Target, a CYTH domain-containing protein from the Parcubacteria group (possibly one domain of it): MHHEFEVKILNIDAAKIEEKLKKLGAVKEGDYLYRSCAFDYPGFTLDKQAAWVRVRDEGNKVMMAYKRRLGVKSNKGDDDGTEEVEVEVSDFETTKHFLMKIGMIVKFEQEKKRTRWKKGDVEFDLDTWPKLKTYLEIESASDKKVYEAMSWLGIDKKGAFLCSTTQIYEMNGIRDKDYISMTFDEWVKRGNE

Starting binder, a nanobody: QVKLQESGGGLVQPGGSLRLSCASSVPIGDLVFMGWYRQAPGKQRELVAGINWQLDRFYADSVKGRFTISRDDAKNTVFLQMNSLTTEDTAVYYCNAFLKEGIRVKPYWGQGTQVTVSS

Structure prediction before any mutation:
């Protein structure tokens, strides 16, 4: 089992970052559109069991998963793990339609754009969520390597954030849980579907 | 350790104005977000107005044009000017801030101040 250390750099100029990555000899691996849709039954019966179904287009494959949080509640909010049953499916939209035909409803959907760069064992991702400015994620096997990679880009260690996308939306005046759909084309508030 | 102190709430007639203040025990230049939420009885807490570290301002649709958020770095204070108040603005108003502590972002809340709009 390998854990990655990851930080976000929220105040960046994406073009300047890419220029620096080129000068460092980093390699651009691609531009991706991620699409994710979570499903439940009417009355959110899976949610009452701390469970959900998700279909996600990961760019190179589409995955459908059932997930259920198994943790004993802690005072710190940690959880002990997630039960998961996962299968690759052939098509994102067809799978969504299939789930709706068997009685599921869309609980939440999101999109994200990612431009991925790599240098050695360091991954640099320029991520854009709808209505948010592009930020940089830096990921490696250790925190030492991540901070070293920040220095390659001239980014002060104080600029590193370890935060969720939900927190980034909150820092931009948006409560993501108020929405059923947050895509680049349109947003739908919960209760307007 | 971080303390947010609200002031300026009270009773006001419809059409009136109030100015809320939130004083921070830390320099507001160190905050990545500072804003106002409100909660009316039986309703969910909602964002009213906020200002982030890039000085972007955010307003709920229900208050656009009537409320103005501002900050005064020298006073470590964020203000909410509330004009043209209606009974629908009656709620407890909470100051909220996000402080970057190391690499993590932690939220802090004030204790709230009551705003009551009634004739």
């Amino acid at each position: 089992m390998h854990h990655e250390f990851e930080v976000k750099i929220l105040n960046i100029d994406a073009a300047k970052i890419e220029e620096k990555l080129k000068k460092l000899g980093a390699v651009k691996e691609g531009d991706y559109l991620y699409r994710s849709c979570a499903f439940d039954y009417p009355g959110f019966t899976l949610d009452k069991q701390a469970a959900w179904v998700r279909v996600r287009d990961e760019g190179n494959k589409v995955m459908m998963a059932y997930k259920r949080r198994l943790g004993v509640k802690s005072n710190k909010g940690d959880d002990d793990g997630t039960e998961e049953v996962e299968v690759e499916v052939s098509d994102f939209e067809t799978t969504k339609h299939f789930l709706m035909k068997i009685g599921m409803i869309v609980k939440f959907e999101q999109e994200k754009k990612r431009t991925r760069w790599k240098k050695g064992d360091v991954e640099f991702d320029l991520d854009t969520w709808p209505k948010l400015k592009t930020y940089l994620e830096i990921e490696s096997a250790s925190d030492k390597k991540v901070y070293e990679a920040m220095s390659w880009l001239g980014i002060d260690k104080k600029g590193a954030f370890l935060c969720s996308t939900t927190q980034i939306y909150e820092m931009n005046g948006i409560r993501d849980k108020d929405y059923i759909s947050m895509t680049f084309d349109e947003w739908v508030k919960r209760g307007n579907e | 350790q971080v303390k947010l102190q609200e002031s300026g709430g009270g009773l006001v007639q419809p059409g009136g104005s109030l100015r809320l203040s939130c004083a921070s025990s830390v320099p507001i230049g160190d905050l990545v977000f500072m804003g106002w939420y409100r909660q009316a009885p039986g309703k969910q807490r909602e964002l009213v107005a906020g200002i982030n570290w890039q000085l972007d301002r955010f307003y709920a649709d229900s208050v656009k044009g009537r409320f103005t958020i501002s900050r005064d770095d020298a006073k470590n204070t964020v203000f909410l000017q509330m004009n043209s108040l209606t009974t629908e603005d009656t709620a407890v108003y909470y100051c909220n801030a996000f402080l970057k502590e190391g690499i993590r972002v932690k939220p802090y809340w004030g204790q709230g101040t009551q705003v009551t709009v009634s004739s």

The site centers on target residues A160 to C163 and the helical stretch from Q167 to N172, with L10 and N11 alongside. Numbering is sequential along each chain, not by an antibody scheme. Every structure and outcome here is predicted; none is measured.

## Step 1

Problem: What is the net effect of W53Q in the binder's CDR2?

Solution: A predicted gain in binding, so it enters the working design. W53 rests on target L10 and M171, whereas Q53 has no steady partner. Binder Q54 also loses its hydrogen bond to target N11. These losses do not explain the gain.

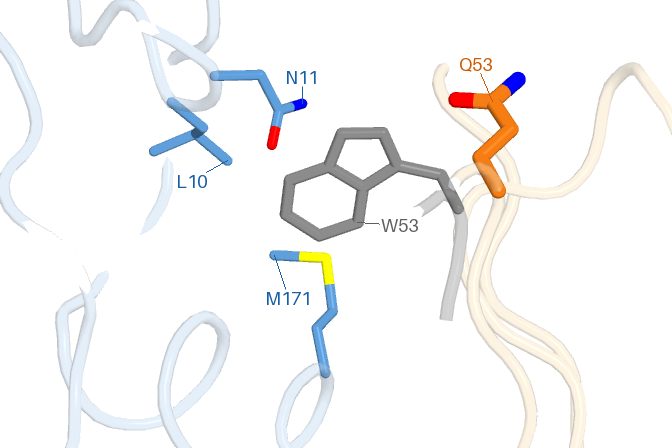
W53Q near target L10, N11 and M171, with the old side chain gray, the new orange and target residues blue. Each close-up shows one of several predicted models, with close polar atoms joined by dashes; the text counts only contacts that most of the models share.

## Step 2

Problem: Is N52L, in CDR2, good or bad news?

Solution: Very bad news for predicted binding. N52 only grazes target M171, yet with leucine no reliable pose emerges. The position may need a small polar side chain.

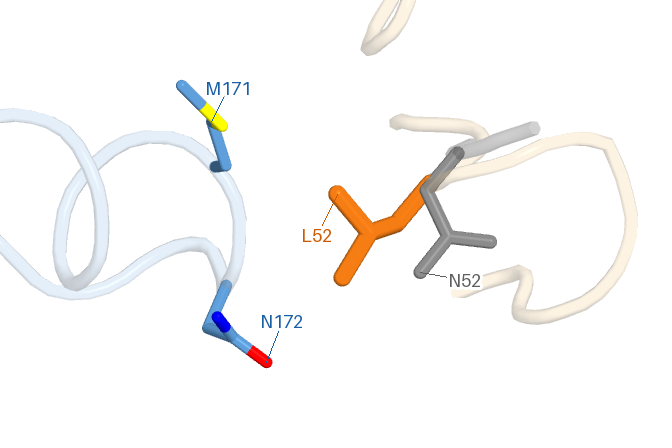
N52L near target M171 and N172.

## Step 3

Problem: Does F58Y, in CDR2, make the binder more or less sticky?

Solution: Less sticky, as modelled. Tyrosine keeps phenylalanine's packing on target N172 and G173 and adds a hydrogen bond to N172. That bond may not repay the cost of stripping water from the hydroxyl.

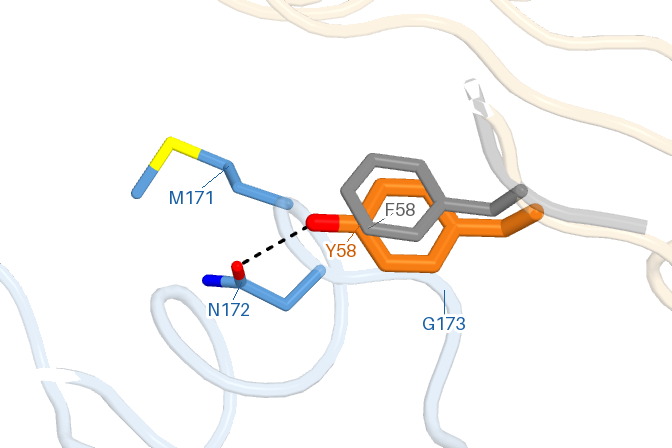
F58Y near target M171, N172 and G173.

## Step 4

Problem: Should G29A, in CDR1, get priority?

Solution: There is no particular reason: predicted binding is about the same, and G29 stays. Neither residue makes lasting contact with the target.

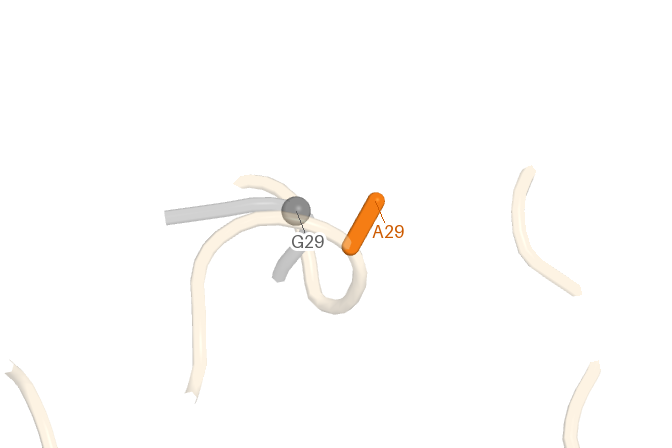
G29A, with no target residue close enough to draw.

## Step 5

Problem: What does V32F, in CDR1, do to target engagement?

Solution: Engagement is predicted to be much weaker. Both residues lie against target F161 and M171, so the ring finds no new partner and may crowd a space suited to valine.

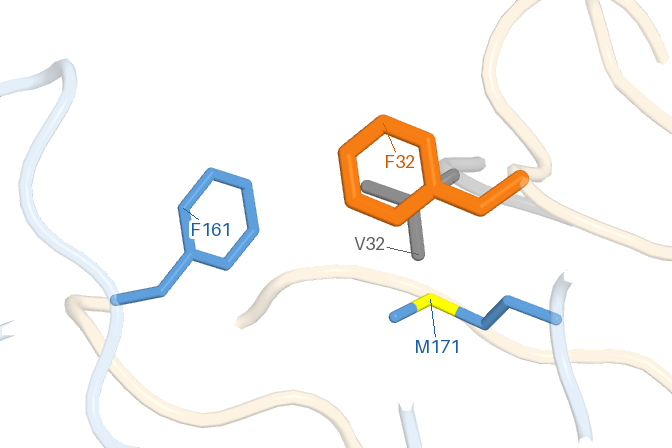
V32F near target F161 and M171.

## Step 6

Problem: What is the net effect of V105N in CDR3?

Solution: A large predicted loss, with no dependable pose. V105 packs against target F161 and M171 while its backbone hydrogen-bonds to Q167. A polar amide probably suits this greasy patch poorly.

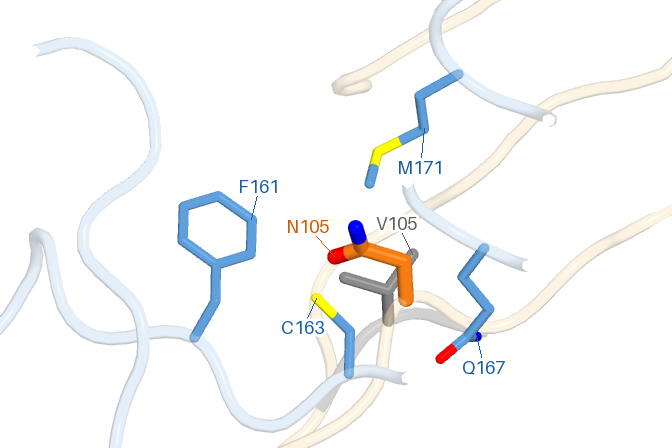
V105N, laid onto the earlier design's pose, near target F161, C163, Q167 and M171.

## Step 7

Problem: Are I103V and V105I together, in CDR3, good or bad news?

Solution: Neutral news for predicted binding, and neither is kept. V103 retains isoleucine's contacts with target A160, F161 and L162, including the backbone hydrogen bond to L162. I105 adds contact with target C163. The pairing could hide opposing effects.

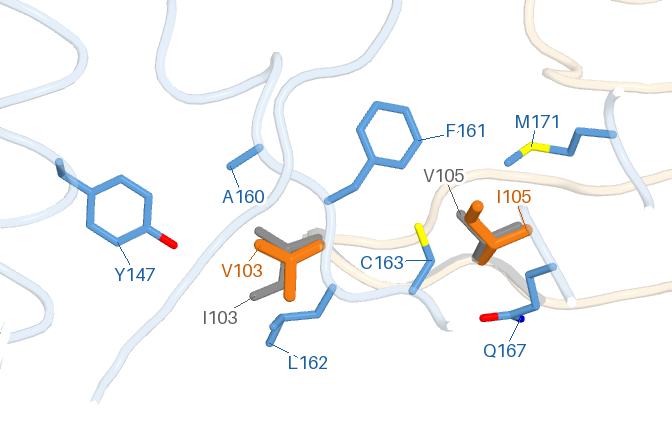
I103V and V105I near target Y147, A160, F161, L162, C163, Q167 and M171.

## Step 8

Problem: With F58L in CDR2 and I103L in CDR3, is the binder more or less sticky?

Solution: Stickier, by prediction, and both join the working design. L58 keeps target N172 but leaves G173; L103 keeps A160 and L162 but leaves F161. Binder N52 gains a hydrogen bond to target N172, which may help, though neither mutation can be credited alone.

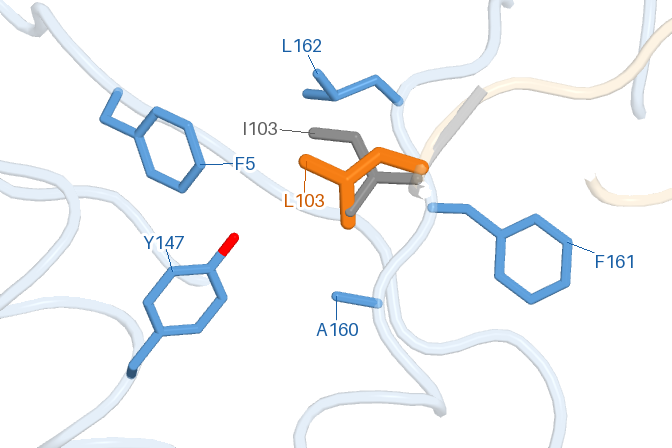
I103L near target F5, Y147, A160, F161 and L162.

## Step 9

Problem: Should V105I on its own get priority?

Solution: No, predicted binding falls. Isoleucine adds target C163 to valine's contacts, but binder N52 loses its bond to target N172. The extra carbon may nudge the binder out of place.

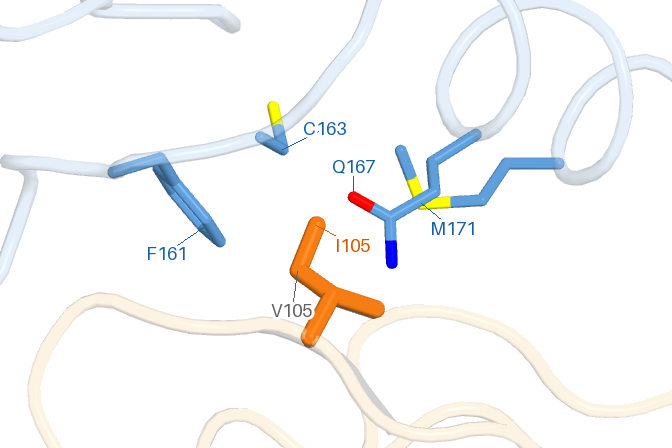
V105I near target F161, C163, Q167 and M171.

## Step 10

Problem: What do F33Y in CDR1 and Q54L in CDR2 do to engagement?

Solution: Much weaker engagement is expected. Y33 sits on target M171 as F33 does. Q54 brushes target L10, N11 and K133, while L54 brushes only N11. Binder N52 loses its bond to target N172, and binder V105 leaves M171. Either mutation could be responsible.

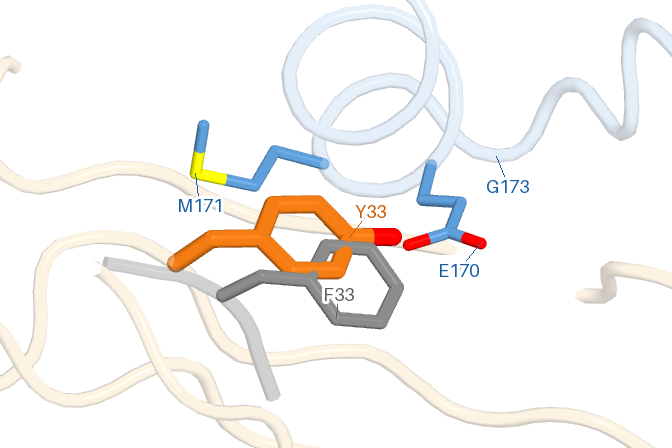
F33Y near target E170, M171 and G173.

## Step 11

Problem: What is the net effect of F33A?

Solution: A predicted gain, and it is carried forward. Alanine still touches target M171. Binder V105 leaves M171, but framework Y37 gains a hydrogen bond to the target's E170 backbone, and binder N52 and Q53 settle against target N172 and L10 respectively. Removing the ring plausibly lets the surfaces fit more closely.

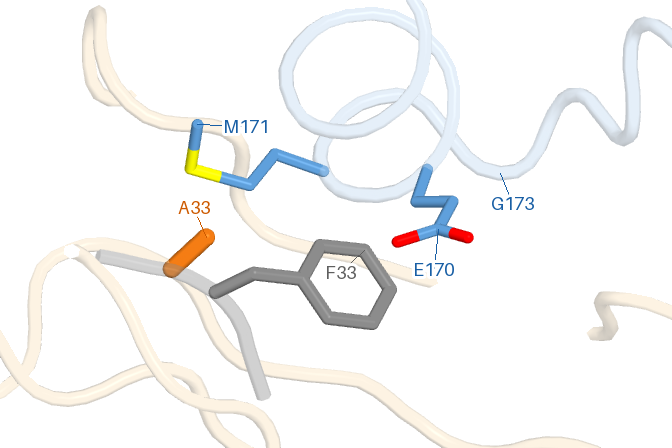
F33A near target E170, M171 and G173.

## Step 12

Problem: Is P107K, in CDR3, good or bad news?

Solution: Bad news for predicted binding. Proline has no steady partner, while lysine forms a salt bridge with target E170. However, binder A33 leaves target M171, and binder Y37 and N52 lose their hydrogen bonds. The new charge pair may come at the expense of the wider fit.

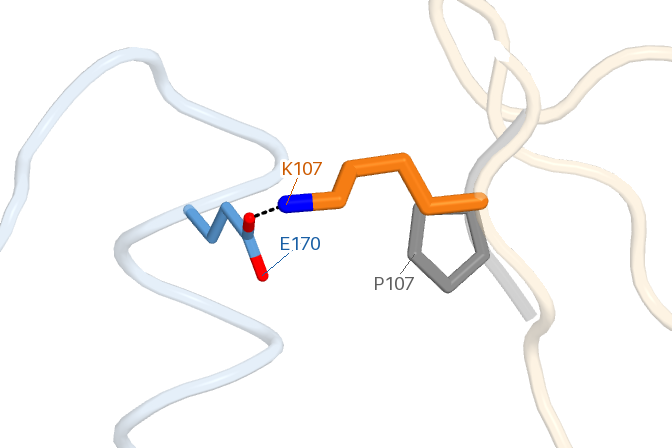
P107K near target E170.

## Step 13

Problem: Do V32L in CDR1 and Q54D in CDR2 make the binder more or less sticky?

Solution: Less sticky, as computed. L32 keeps valine's partners, target F161 and M171. In the working design, Q54 now hydrogen-bonds to the target's L10 backbone and packs on N11 and K133; the shorter D54 only skims those last two. Binder Y37 and N52 also lose their bonds. The two mutations' effects cannot be separated.

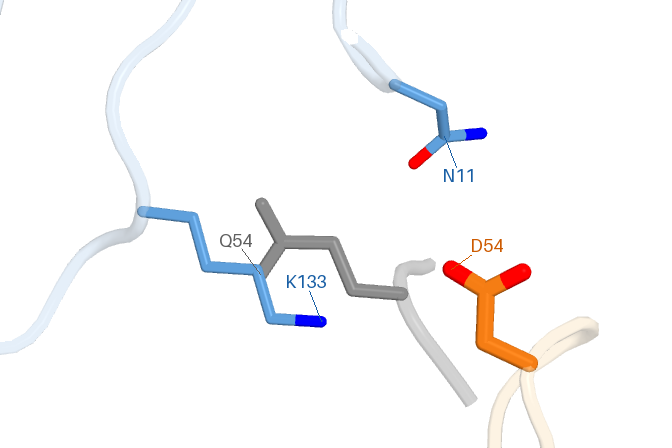
Q54D, with the old binder laid onto the new pose, near target N11 and K133.

## Step 14

Problem: Should R104Y, in CDR3, get priority?

Solution: No, binding is predicted to fall. Both residues lean on target L162, so the local contacts offer no explanation. Farther away, binder A33 and N52 lose hold of target M171 and N172.

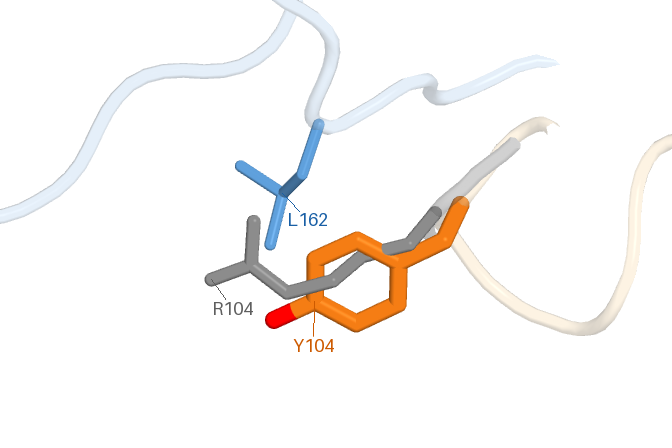
R104Y near target L162.

## Step 15

Problem: What does V105I do to engagement now that A33 is in place?

Solution: Much weaker engagement is predicted. Valine packs only on target F161, while isoleucine also reaches C163 and M171. Again binder N52 parts from target N172, and binder A33 leaves M171. As in step 9, added bulk seems to disturb the fit elsewhere.

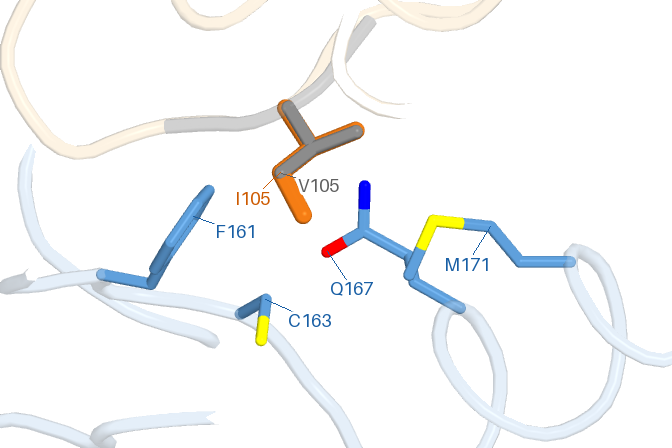
V105I near target F161, C163, Q167 and M171.

## The final design

The best design, from step 11, carries F33A, W53Q, F58L and I103L. It is predicted to bind far better than the start, with a confidently modelled interface.

Final sequence: QVKLQESGGGLVQPGGSLRLSCASSVPIGDLVAMGWYRQAPGKQRELVAGINQQLDRLYADSVKGRFTISRDDAKNTVFLQMNSLTTEDTAVYYCNAFLKEGLRVKPYWGQGTQVTVSS

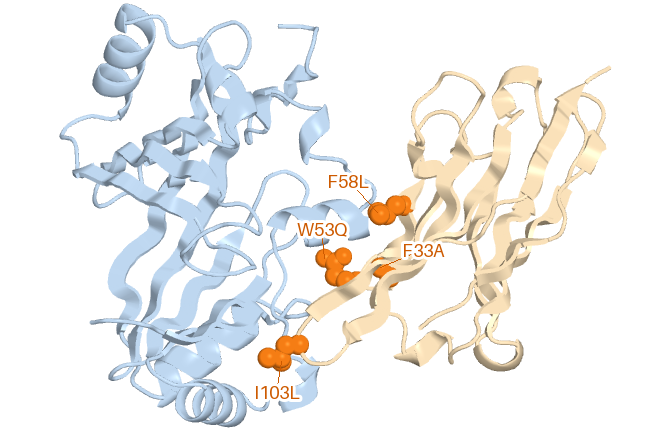
The whole final complex, with the target pale blue, the binder pale orange and side chains that differ from the start as orange spheres.

## What this target wants

The predictions favor compact nonpolar side chains around target F161 and M171: valine at binder positions 32 and 105 and alanine at 33, alongside the unchanged F98. Binder L103 and K100 hold the target's backbone at L162 and at K158 and A160, respectively.

Around this core they favor polar partners: binder N52 and Q53 for target N172, Q54 for the L10 backbone, Y37 for the E170 backbone and D56 for K133. Y37 and D56 are never varied, and the leucines at 58 and 103 are supported only as a pair.

They disfavor extra bulk at 32 or 105, asparagine at 105, leucine at 52, tyrosine at 58 or 104, and lysine at 107. A new local contact tends to be a poor trade when the bond from binder N52 to target N172 is lost along the way.